# Designing a nanobody against Killer protein

The target is Killer protein from Methylobacterium.

Target sequence: MIQSFHDSMTEAVFRGRCPKGFPADLFKAARRRLIALDGATALDDLKIPTSNRLHPLTADRAGQHAIAVNDQFRICFVWTDAGPERVEFTDYH

Starting nanobody, numbered sequentially along the chain: QLQLVESGGGLVQAGGSMRLSCAASRNIEDDYVGWHRQAPGKQRELVAKIFEGETGYADSVKGRFTISRDNTKNTVYLQMNSLKVEDTAVYYCAAIDLDTGRHYWGQGTQVTVSS

Folding the sequences together gives this model.
């Protein structure tokens, strides 16, 4: 289960609300990934589908992982034994 | 809103095969679906999963178990080959509705592997 969110925008999307300024055409896809992340019992659960492109992050995000929403946007998180923390919908840059 | 019913469990000798079925009350093609098991005195563990035609397996069952789906019957299968005594457990079908976030579980089916 998701333990915490980085921001209120990501939390709103998870709870089924499309915030102002959120890319409306990505809302359903982003929420489906957040629901899958909430349901994951191990980090490796997120390896499927392979379109998640699950990978660790480096540099200023070392200790985080990401799953893709599309070529421009991703969901970043810290995986812990209790579940994912600081969950964040963001662009690649 | 979704009912899952497992069947196909029972007693089997080590080295044998068995196929479990999970019948769903609606189409589950777009759901995250998996088989879990719980052995006596152990925690429930994910055994196999299927989503959008992709499959994944726990290391303990790779090469022996196969998950598959028949969307015309709203049914997910677990084919279990080369069964071992340590495969003895209650097997549960589970689904996550990715549009609502709801989790659904079947009641479980007992698999007992005798030596």
């Amino acid at each position: 289960m998701i333990q915490s969110f980085h921001d209120s925008m990501t939390e709103a999307v998870f709870r089924g609300r499309c915030p102002k300024g959120f890319p409306a055409d990505l809302f359903k896809a982003a929420r489906r990934r957040l629901i899958a992340l909430d349901g994951a019992t191990a980090l490796d659960d997120l390896k499927i589908p392979t379109s998640n492109r699950l990978h660790p992050l480096t540099a200023d995000r070392a200790g985080q992982h990401a799953i893709a929403v599309n070529d421009q946007f991703r969901i970043c998180f810290v995986w812990t034994d209790a579940g994912p923390e600081r969950v964040e919908f963001t662009d690649y840059h | 809103q979704l009912q899952l019913v497992e069947s196909g469990g029972g007693l089997v000798q080590a080295g044998g095969s068995m196929r479990l079925s999970c019948a769903a009350s609606r189409n589950i093609e777009d759901d995250y679906v998996g088989w879990h098991r719980q052995a006596p005195g152990k925690q429930r563990e994910l055994v196999a999963k299927i989503f959008e035609g992709e499959t994944g397996y726990a290391d303990s069952v790779k090469g022996r178990f196969t998950i598959s789906r028949d969307n015309t019957k709203n049914t997910v299968y677990l084919q279990m080959n080369s069964l071992k005594v340590e495969d003895t457990a209650v097997y549960y079908c589970a689904a996550i509705d990715l549009d609502t976030g709801r989790h659904y579980w079947g009641q479980g089916t007992q698999v007992t592997v005798s030596s």

Every structure and every change in binding here comes from prediction, not measurement.

## The CDR2 contacts

Problem: The binder's Lys49 forms a salt bridge with target Asp45, hydrogen-bonds to its backbone and rests against target Ile48. Would the nanobody bind better or worse after Lys49His?

Solution: Far worse, by prediction, and the variant cannot be placed reliably on the target. Histidine is shorter and mostly uncharged, so it probably gives up polar bonds that nothing in this design replaces. The starting design remains our template, the best so far.

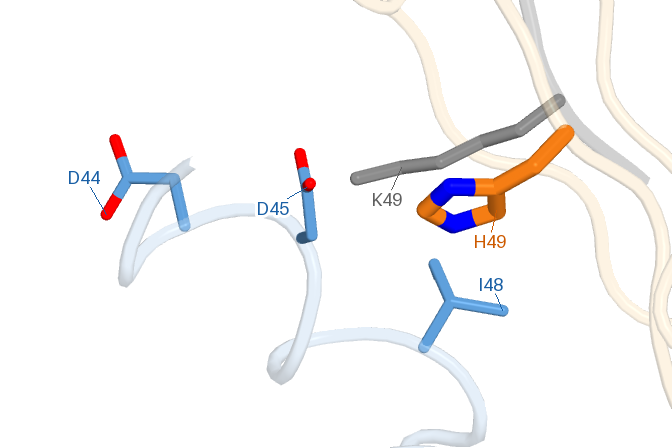
Lys49His beside target Asp44, Asp45 and Ile48, with the old side chain gray, the new one orange and target residues blue. Throughout, dashed lines are the polar contacts of just the one model drawn; the text goes by what most predictions agree on, which may be fewer bonds.

Problem: The binder's Glu54 lies against target Pro49 and Thr50, hydrogen-bonding to the threonine's side chain and backbone. How does Glu54Phe stack up against the template?

Solution: Far behind in predicted binding, with no dependable pose. A phenyl ring offers surface but cannot take over a carboxylate's hydrogen bonds, which likely explains the loss.

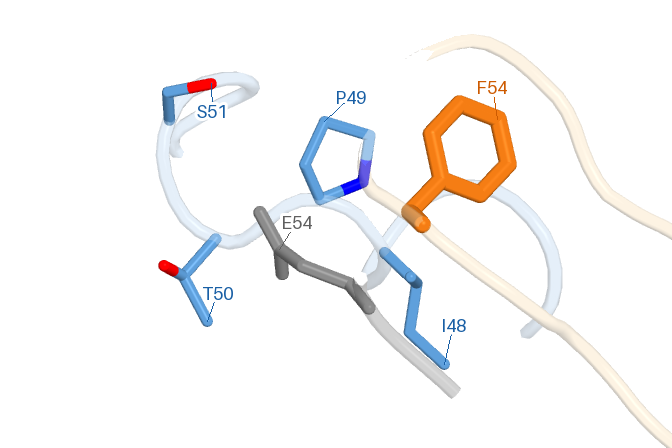
Glu54Phe with target Ile48, Pro49, Thr50 and Ser51.

## CDR3 and the target helix

Problem: The binder's Leu98 nestles against Arg32, Ile35 and Ala36 on a target helix. Is Leu98Ala worth pursuing?

Solution: No, it is predicted to bind worse. Its placement is uncertain, but a lone methyl group is presumably too small to cover the patch that leucine fills.

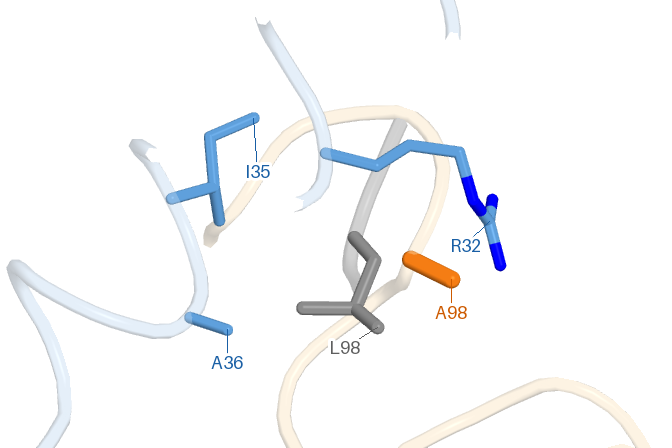
Leu98Ala laid onto the template's pose, with target Arg32, Ile35 and Ala36.

Problem: The binder's Ile96 only grazes target Ile35 and Gly39. Would binding be better or worse after Ile96Met?

Solution: Neither; it is expected to be similar. Methionine settles against target Gly39, apparently fitting about as well as isoleucine, and the template keeps Ile96.

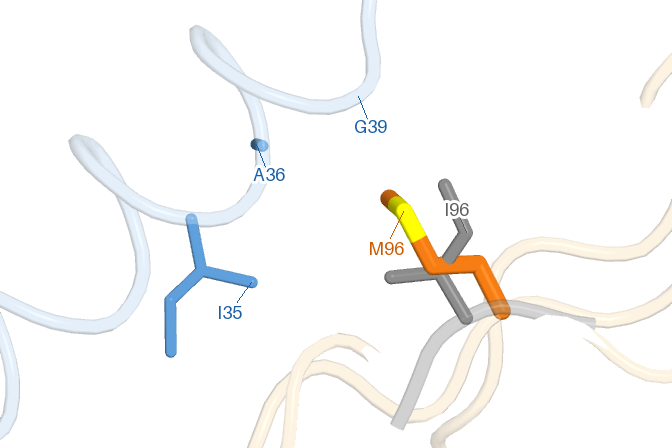
Ile96Met with target Ile35, Ala36 and Gly39.

Problem: The binder's Asp99 forms a salt bridge with target Arg32, while its backbone hydrogen-bonds to target Arg31. Where does Asp99Tyr stand against the template?

Solution: Behind it in computed binding, and no trustworthy pose emerges. A small acid suits this arginine-rich stretch, and a bulky, neutral tyrosine probably forfeits that attraction.

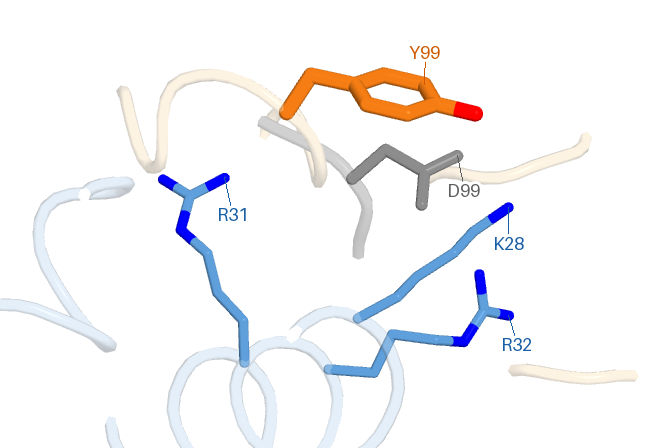
Asp99Tyr with target Lys28, Arg31 and Arg32.

Problem: The binder's Thr100 brushes target Arg31 and Ile35. Is Thr100Gln a mutation to keep?

Solution: Yes, it is predicted to bind better, and this variant becomes the template. Glutamine makes only faint contact with target Arg31, so the contacts do not explain the gain.

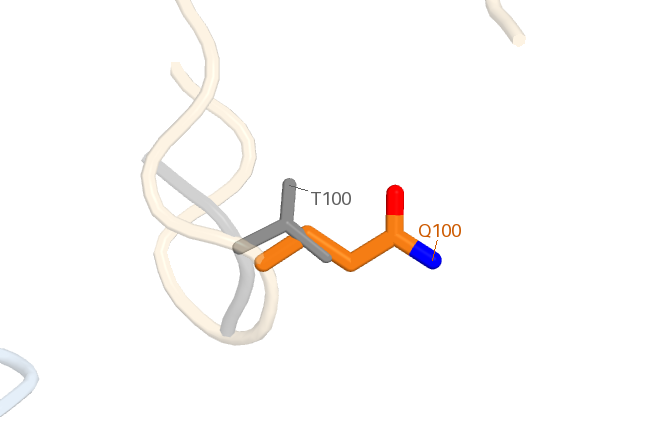
Thr100Gln, with no target residue close enough to draw.

## CDR2 and target residues 44 to 50

Problem: With Gln100 in place, the binder's Lys49 hydrogen-bonds to the backbones of target Asp44 and Asp45, lies against Asp45 and Ile48, and keeps its salt bridge. Would this nanobody bind better or worse after Lys49His?

Solution: Far worse, according to the prediction. Again there is no reliable pose, and the likely cause is the uncompensated loss of lysine's charge and reach.

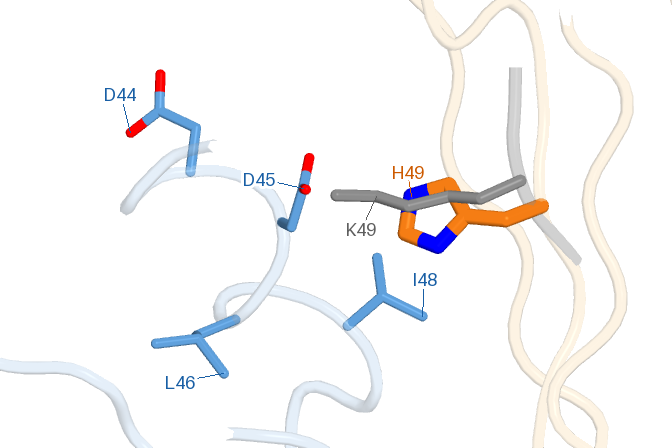
Lys49His with target Asp44, Asp45, Leu46 and Ile48.

Problem: The binder's Glu52 has no consistent contact with the target. How does Glu52Trp compare with the template?

Solution: Its predicted binding falls far behind, and its placement is unresolved. No lost contact accounts for this. Tryptophan may crowd the interface or disturb the loop, or the acid's charge may matter at a distance.

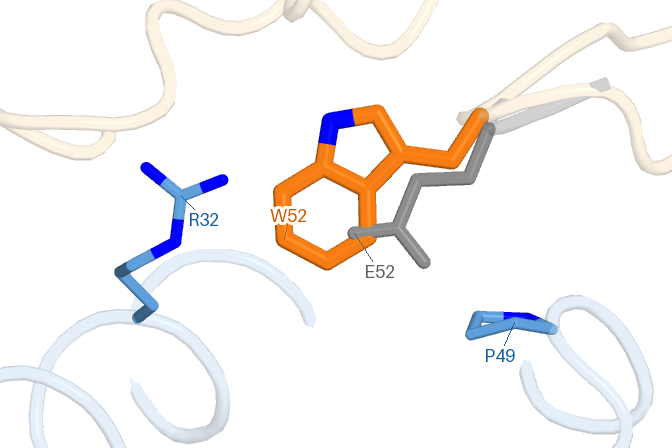
Glu52Trp laid onto the template's pose, with target Arg32 and Pro49.

Problem: In this template, the binder's Glu54 lies along target Ile48, Pro49 and Thr50, still hydrogen-bonded to the threonine. Is Glu54Gly worth taking further?

Solution: No, it is expected to bind far worse. The model finds no convincing arrangement, plausibly because glycine removes the side chain's packing and hydrogen bonding while loosening the backbone.

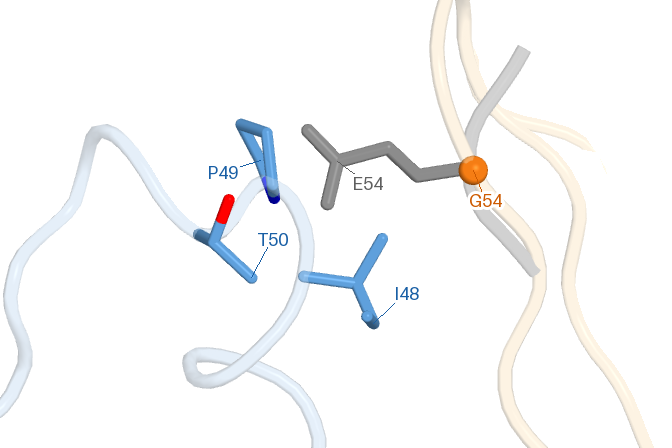
Glu54Gly laid onto the template's pose, with target Ile48, Pro49 and Thr50.

Problem: Glu54Val puts a small, branched side chain in place of that same glutamate beside target Thr50. Better binding or worse?

Solution: Far worse, the prediction says, again without a settled pose. Phenylalanine, glycine and valine differ widely in size and all lose, which suggests that the site needs glutamate's polar tip.

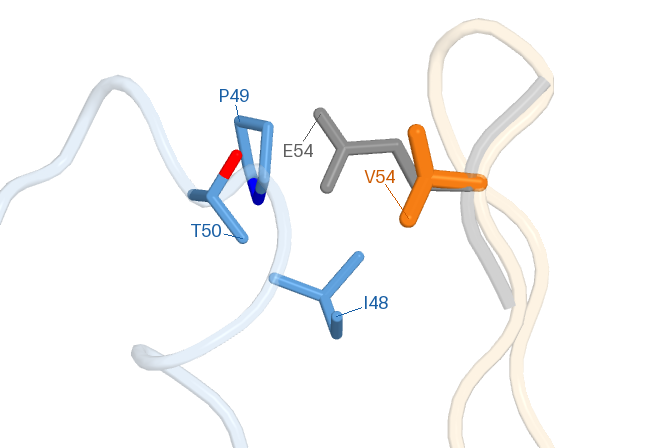
Glu54Val laid onto the template's pose, with target Ile48, Pro49 and Thr50.

## The flanks of CDR3

Problem: The binder's Asp97 just skims target Ile35. How does Asp97Ser fare against the template?

Solution: It trails in predicted binding. Serine makes no steady contact, and the nanobody shifts. Binder Tyr32 meets target Ile35, binder Phe51 leaves target Pro49 for Arg32 and Ile35, and binder Lys49 loses its packing and salt bridge with target Asp45. Perhaps Asp97 holds CDR3 in a shape that keeps CDR2 aligned.

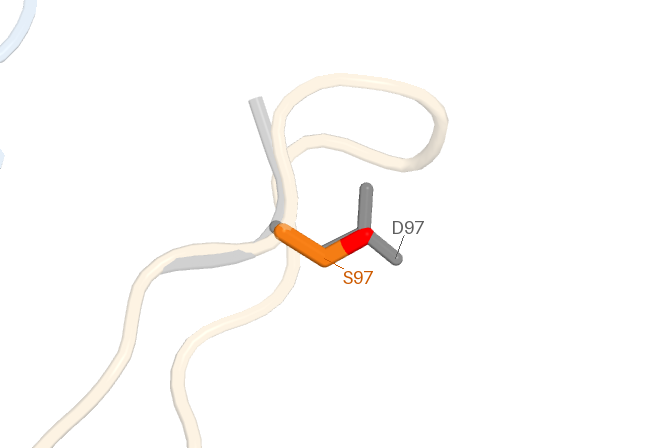
Asp97Ser, with the old binder laid onto the new pose and no target residue near enough to draw.

Problem: The binder's His103 lightly touches target Asp38 and Gly39. Does His103Ala deserve a place in the template?

Solution: No, computed binding is far worse, with no clear placement. Such light contacts hardly explain so large a loss; the ring may help support CDR3.

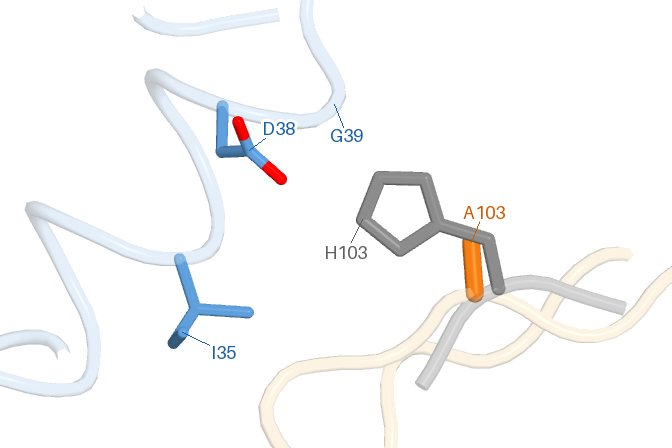
His103Ala with target Ile35, Asp38 and Gly39.

## Where CDR1 and CDR2 meet the target

Problem: The binder's Phe51 rests on target Pro49. Would the nanobody bind better or worse after Phe51Ile?

Solution: Far better, by prediction, and Ile51 joins Gln100 in the template. Isoleucine contacts both target Ile48 and Pro49, and binder Glu52 now reaches that proline too, although binder Ile96 eases off target Gly39. The compact side chain probably lets CDR2 sit more snugly than the ring does.

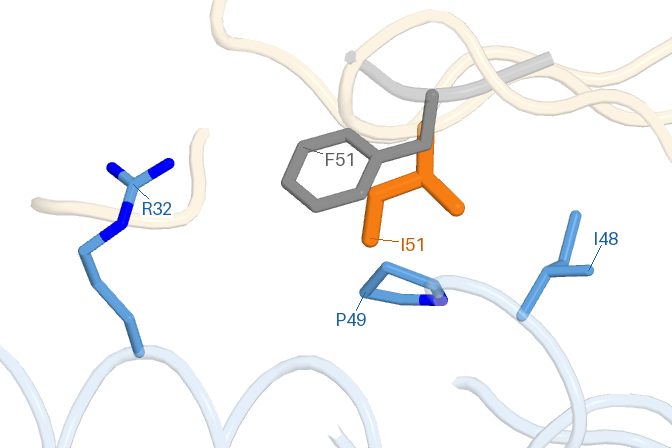
Phe51Ile with target Arg32, Ile48 and Pro49.

Problem: The binder's Tyr32, in CDR1, makes glancing contact with target Ala36 and Asp45. How does Tyr32Arg measure up to the template?

Solution: It comes out ahead in predicted binding and is carried forward. The new arginine only grazes target Gly39, so direct contacts leave the gain unexplained. Longer-range attraction to target Asp45 is one possibility.

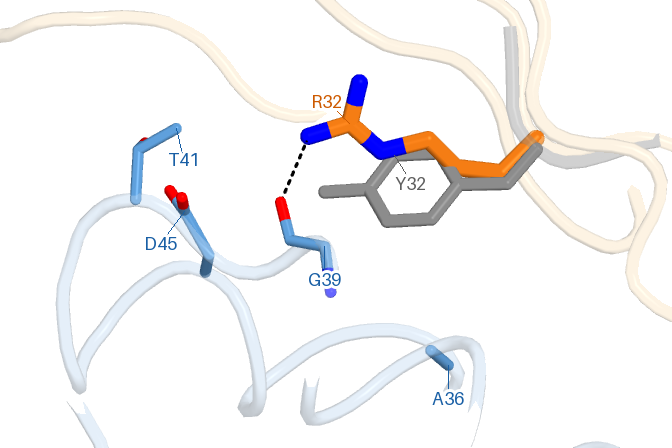
Tyr32Arg with target Ala36, Gly39, Thr41 and Asp45.

Problem: The template now carries Arg32, Ile51 and Gln100. Its Lys49 still lies against target Asp45 and Ile48, with a salt bridge to the aspartate and a hydrogen bond to its backbone. Is Lys49His worth pursuing here?

Solution: Not for binding, which is predicted to be about unchanged, so Lys49 stays. Histidine keeps the packing and loses the polar bonds, but binder Arg32 gains hydrogen bonds to the backbones of target Asp45 and Ile48. That may compensate, though Ile51 could also contribute to the tolerance. A mutation's cost depends on its neighbours.

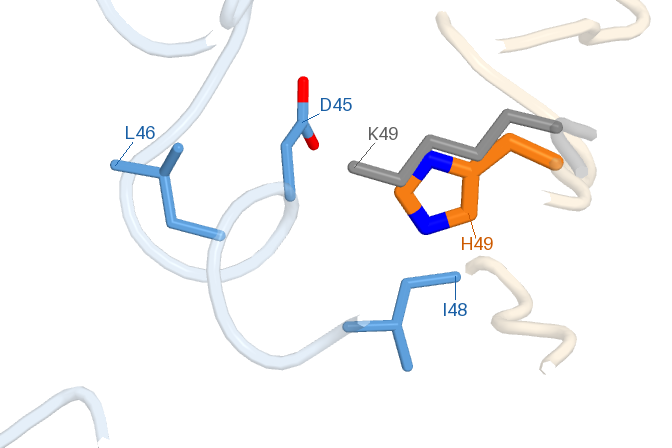
Lys49His with target Asp45, Leu46 and Ile48.

## The surfaces around target Ile35 and Pro49

Problem: The binder's Ile96 sits at the fringe of target Ile35 and Gly39. Would binding be stronger or weaker after Ile96Leu?

Solution: Weaker, the model suggests, even though leucine sits more firmly against target Ile35. Since unbranched methionine is tolerated in the starting design, the position of leucine's branch may fit poorly here.

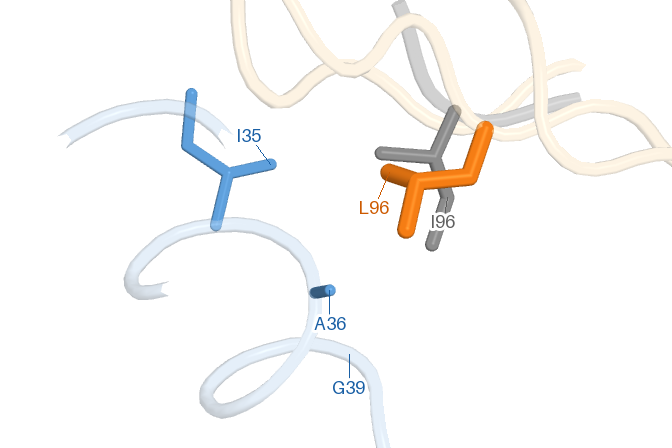
Ile96Leu with target Ile35, Ala36 and Gly39.

Problem: The binder's Gly101 scarcely reaches target Ile35. How does Gly101Gln stack up against the template?

Solution: Far behind in modelled binding. Glutamine lies against target Phe14 and Ile35 and hydrogen-bonds to target Asp38, so the contacts alone would suggest the opposite. The loop may need glycine's small size or its unusual backbone angles.

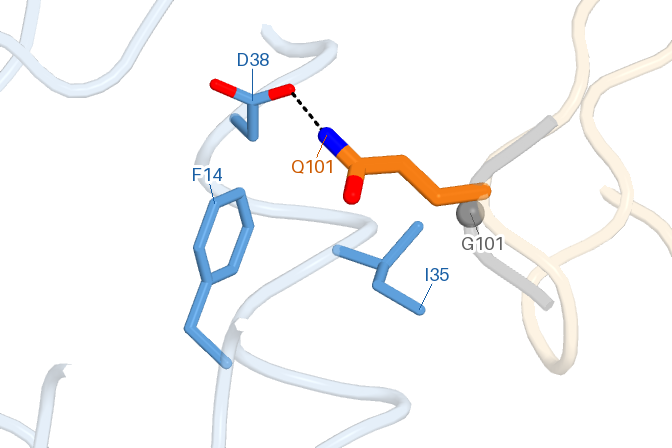
Gly101Gln with target Phe14, Ile35 and Asp38.

Problem: The binder's Leu98 still covers target Arg32, Ile35 and Ala36. Is Leu98Arg worth adopting?

Solution: No, it is predicted to bind far worse. Of those partners, the arginine keeps only target Arg32, bringing like charges together. The backbone of binder Asp30 loses its hydrogen bond to that residue, while the binder's own Arg32 meets target Ala36. Repulsion probably adds to a loss of hydrophobic cover like that inferred for alanine.

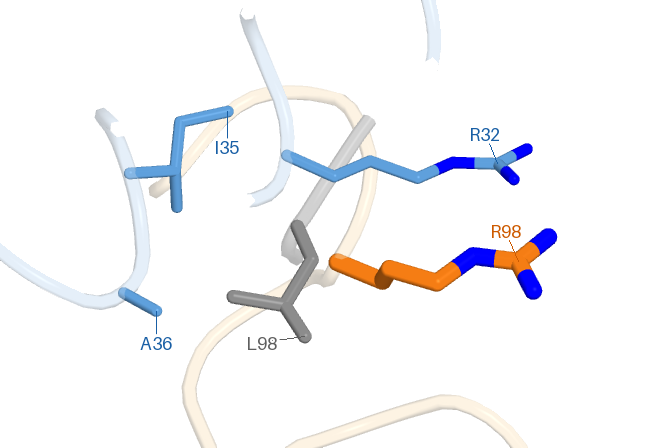
Leu98Arg with target Arg32, Ile35 and Ala36.

Problem: The binder's Ile51 fits against target Ile48 and Pro49. Now that it carries Arg32, would the nanobody bind better or worse after Ile51Phe?

Solution: Far worse, as computed. The ring contacts only target Pro49, and binder Glu52 loses its hold there. Binder Arg32 gains hydrogen bonds to the backbones of target Asp45 and Ile48, but these apparently cannot make up for the poorer fit.

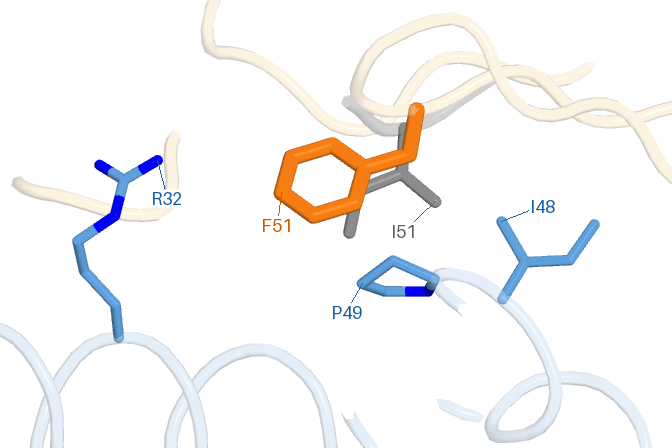
Ile51Phe with target Arg32, Ile48 and Pro49.

## The whole interface

The best design carries Tyr32Arg, Phe51Ile and Thr100Gln. It is predicted to bind far better than the start, with a confidently modelled interface.

Final sequence: QLQLVESGGGLVQAGGSMRLSCAASRNIEDDRVGWHRQAPGKQRELVAKIIEGETGYADSVKGRFTISRDNTKNTVYLQMNSLKVEDTAVYYCAAIDLDQGRHYWGQGTQVTVSS

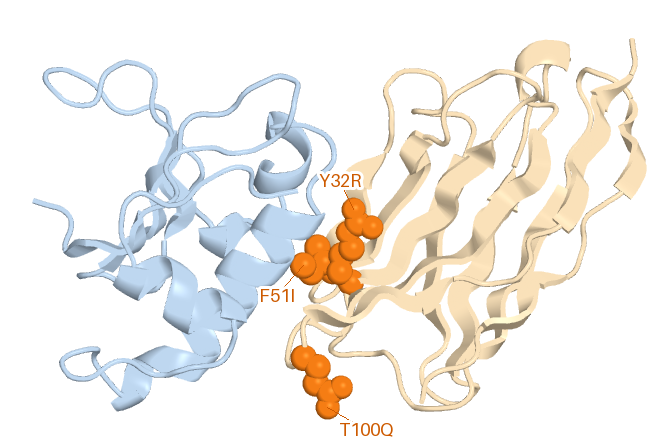
The final complex, with the target pale blue, the binder pale orange and the side chains changed by Tyr32Arg, Phe51Ile and Thr100Gln as orange spheres.

What does this target want from a binder? Along target Asp45 to Thr50, the predictions favor a lysine at binder position 49 to pair with the aspartate, a compact, branched hydrophobe at 51 against target Ile48 and Pro49, and a glutamate at 54 to hydrogen-bond with target Thr50. Histidine at 49 is tolerated only in the template that also has Arg32 and Ile51.

On the target helix, they favor a leucine at binder position 98 to cover the hydrophobic patch and an aspartate at 99 to pair with target Arg32, which the backbone of binder Asp30 also engages. They prefer arginine at binder position 32 and glutamine at 100, for reasons the contacts leave open.

They argue against aromatic bulk at binder positions 51, 52 and 99, a nonpolar residue at 54, and a tiny or positive one at 98. They also favor keeping the binder's Asp97, Gly101 and His103 and avoiding leucine at 96: a residue that hardly meets the target can still matter, and added contact does not guarantee better predicted binding.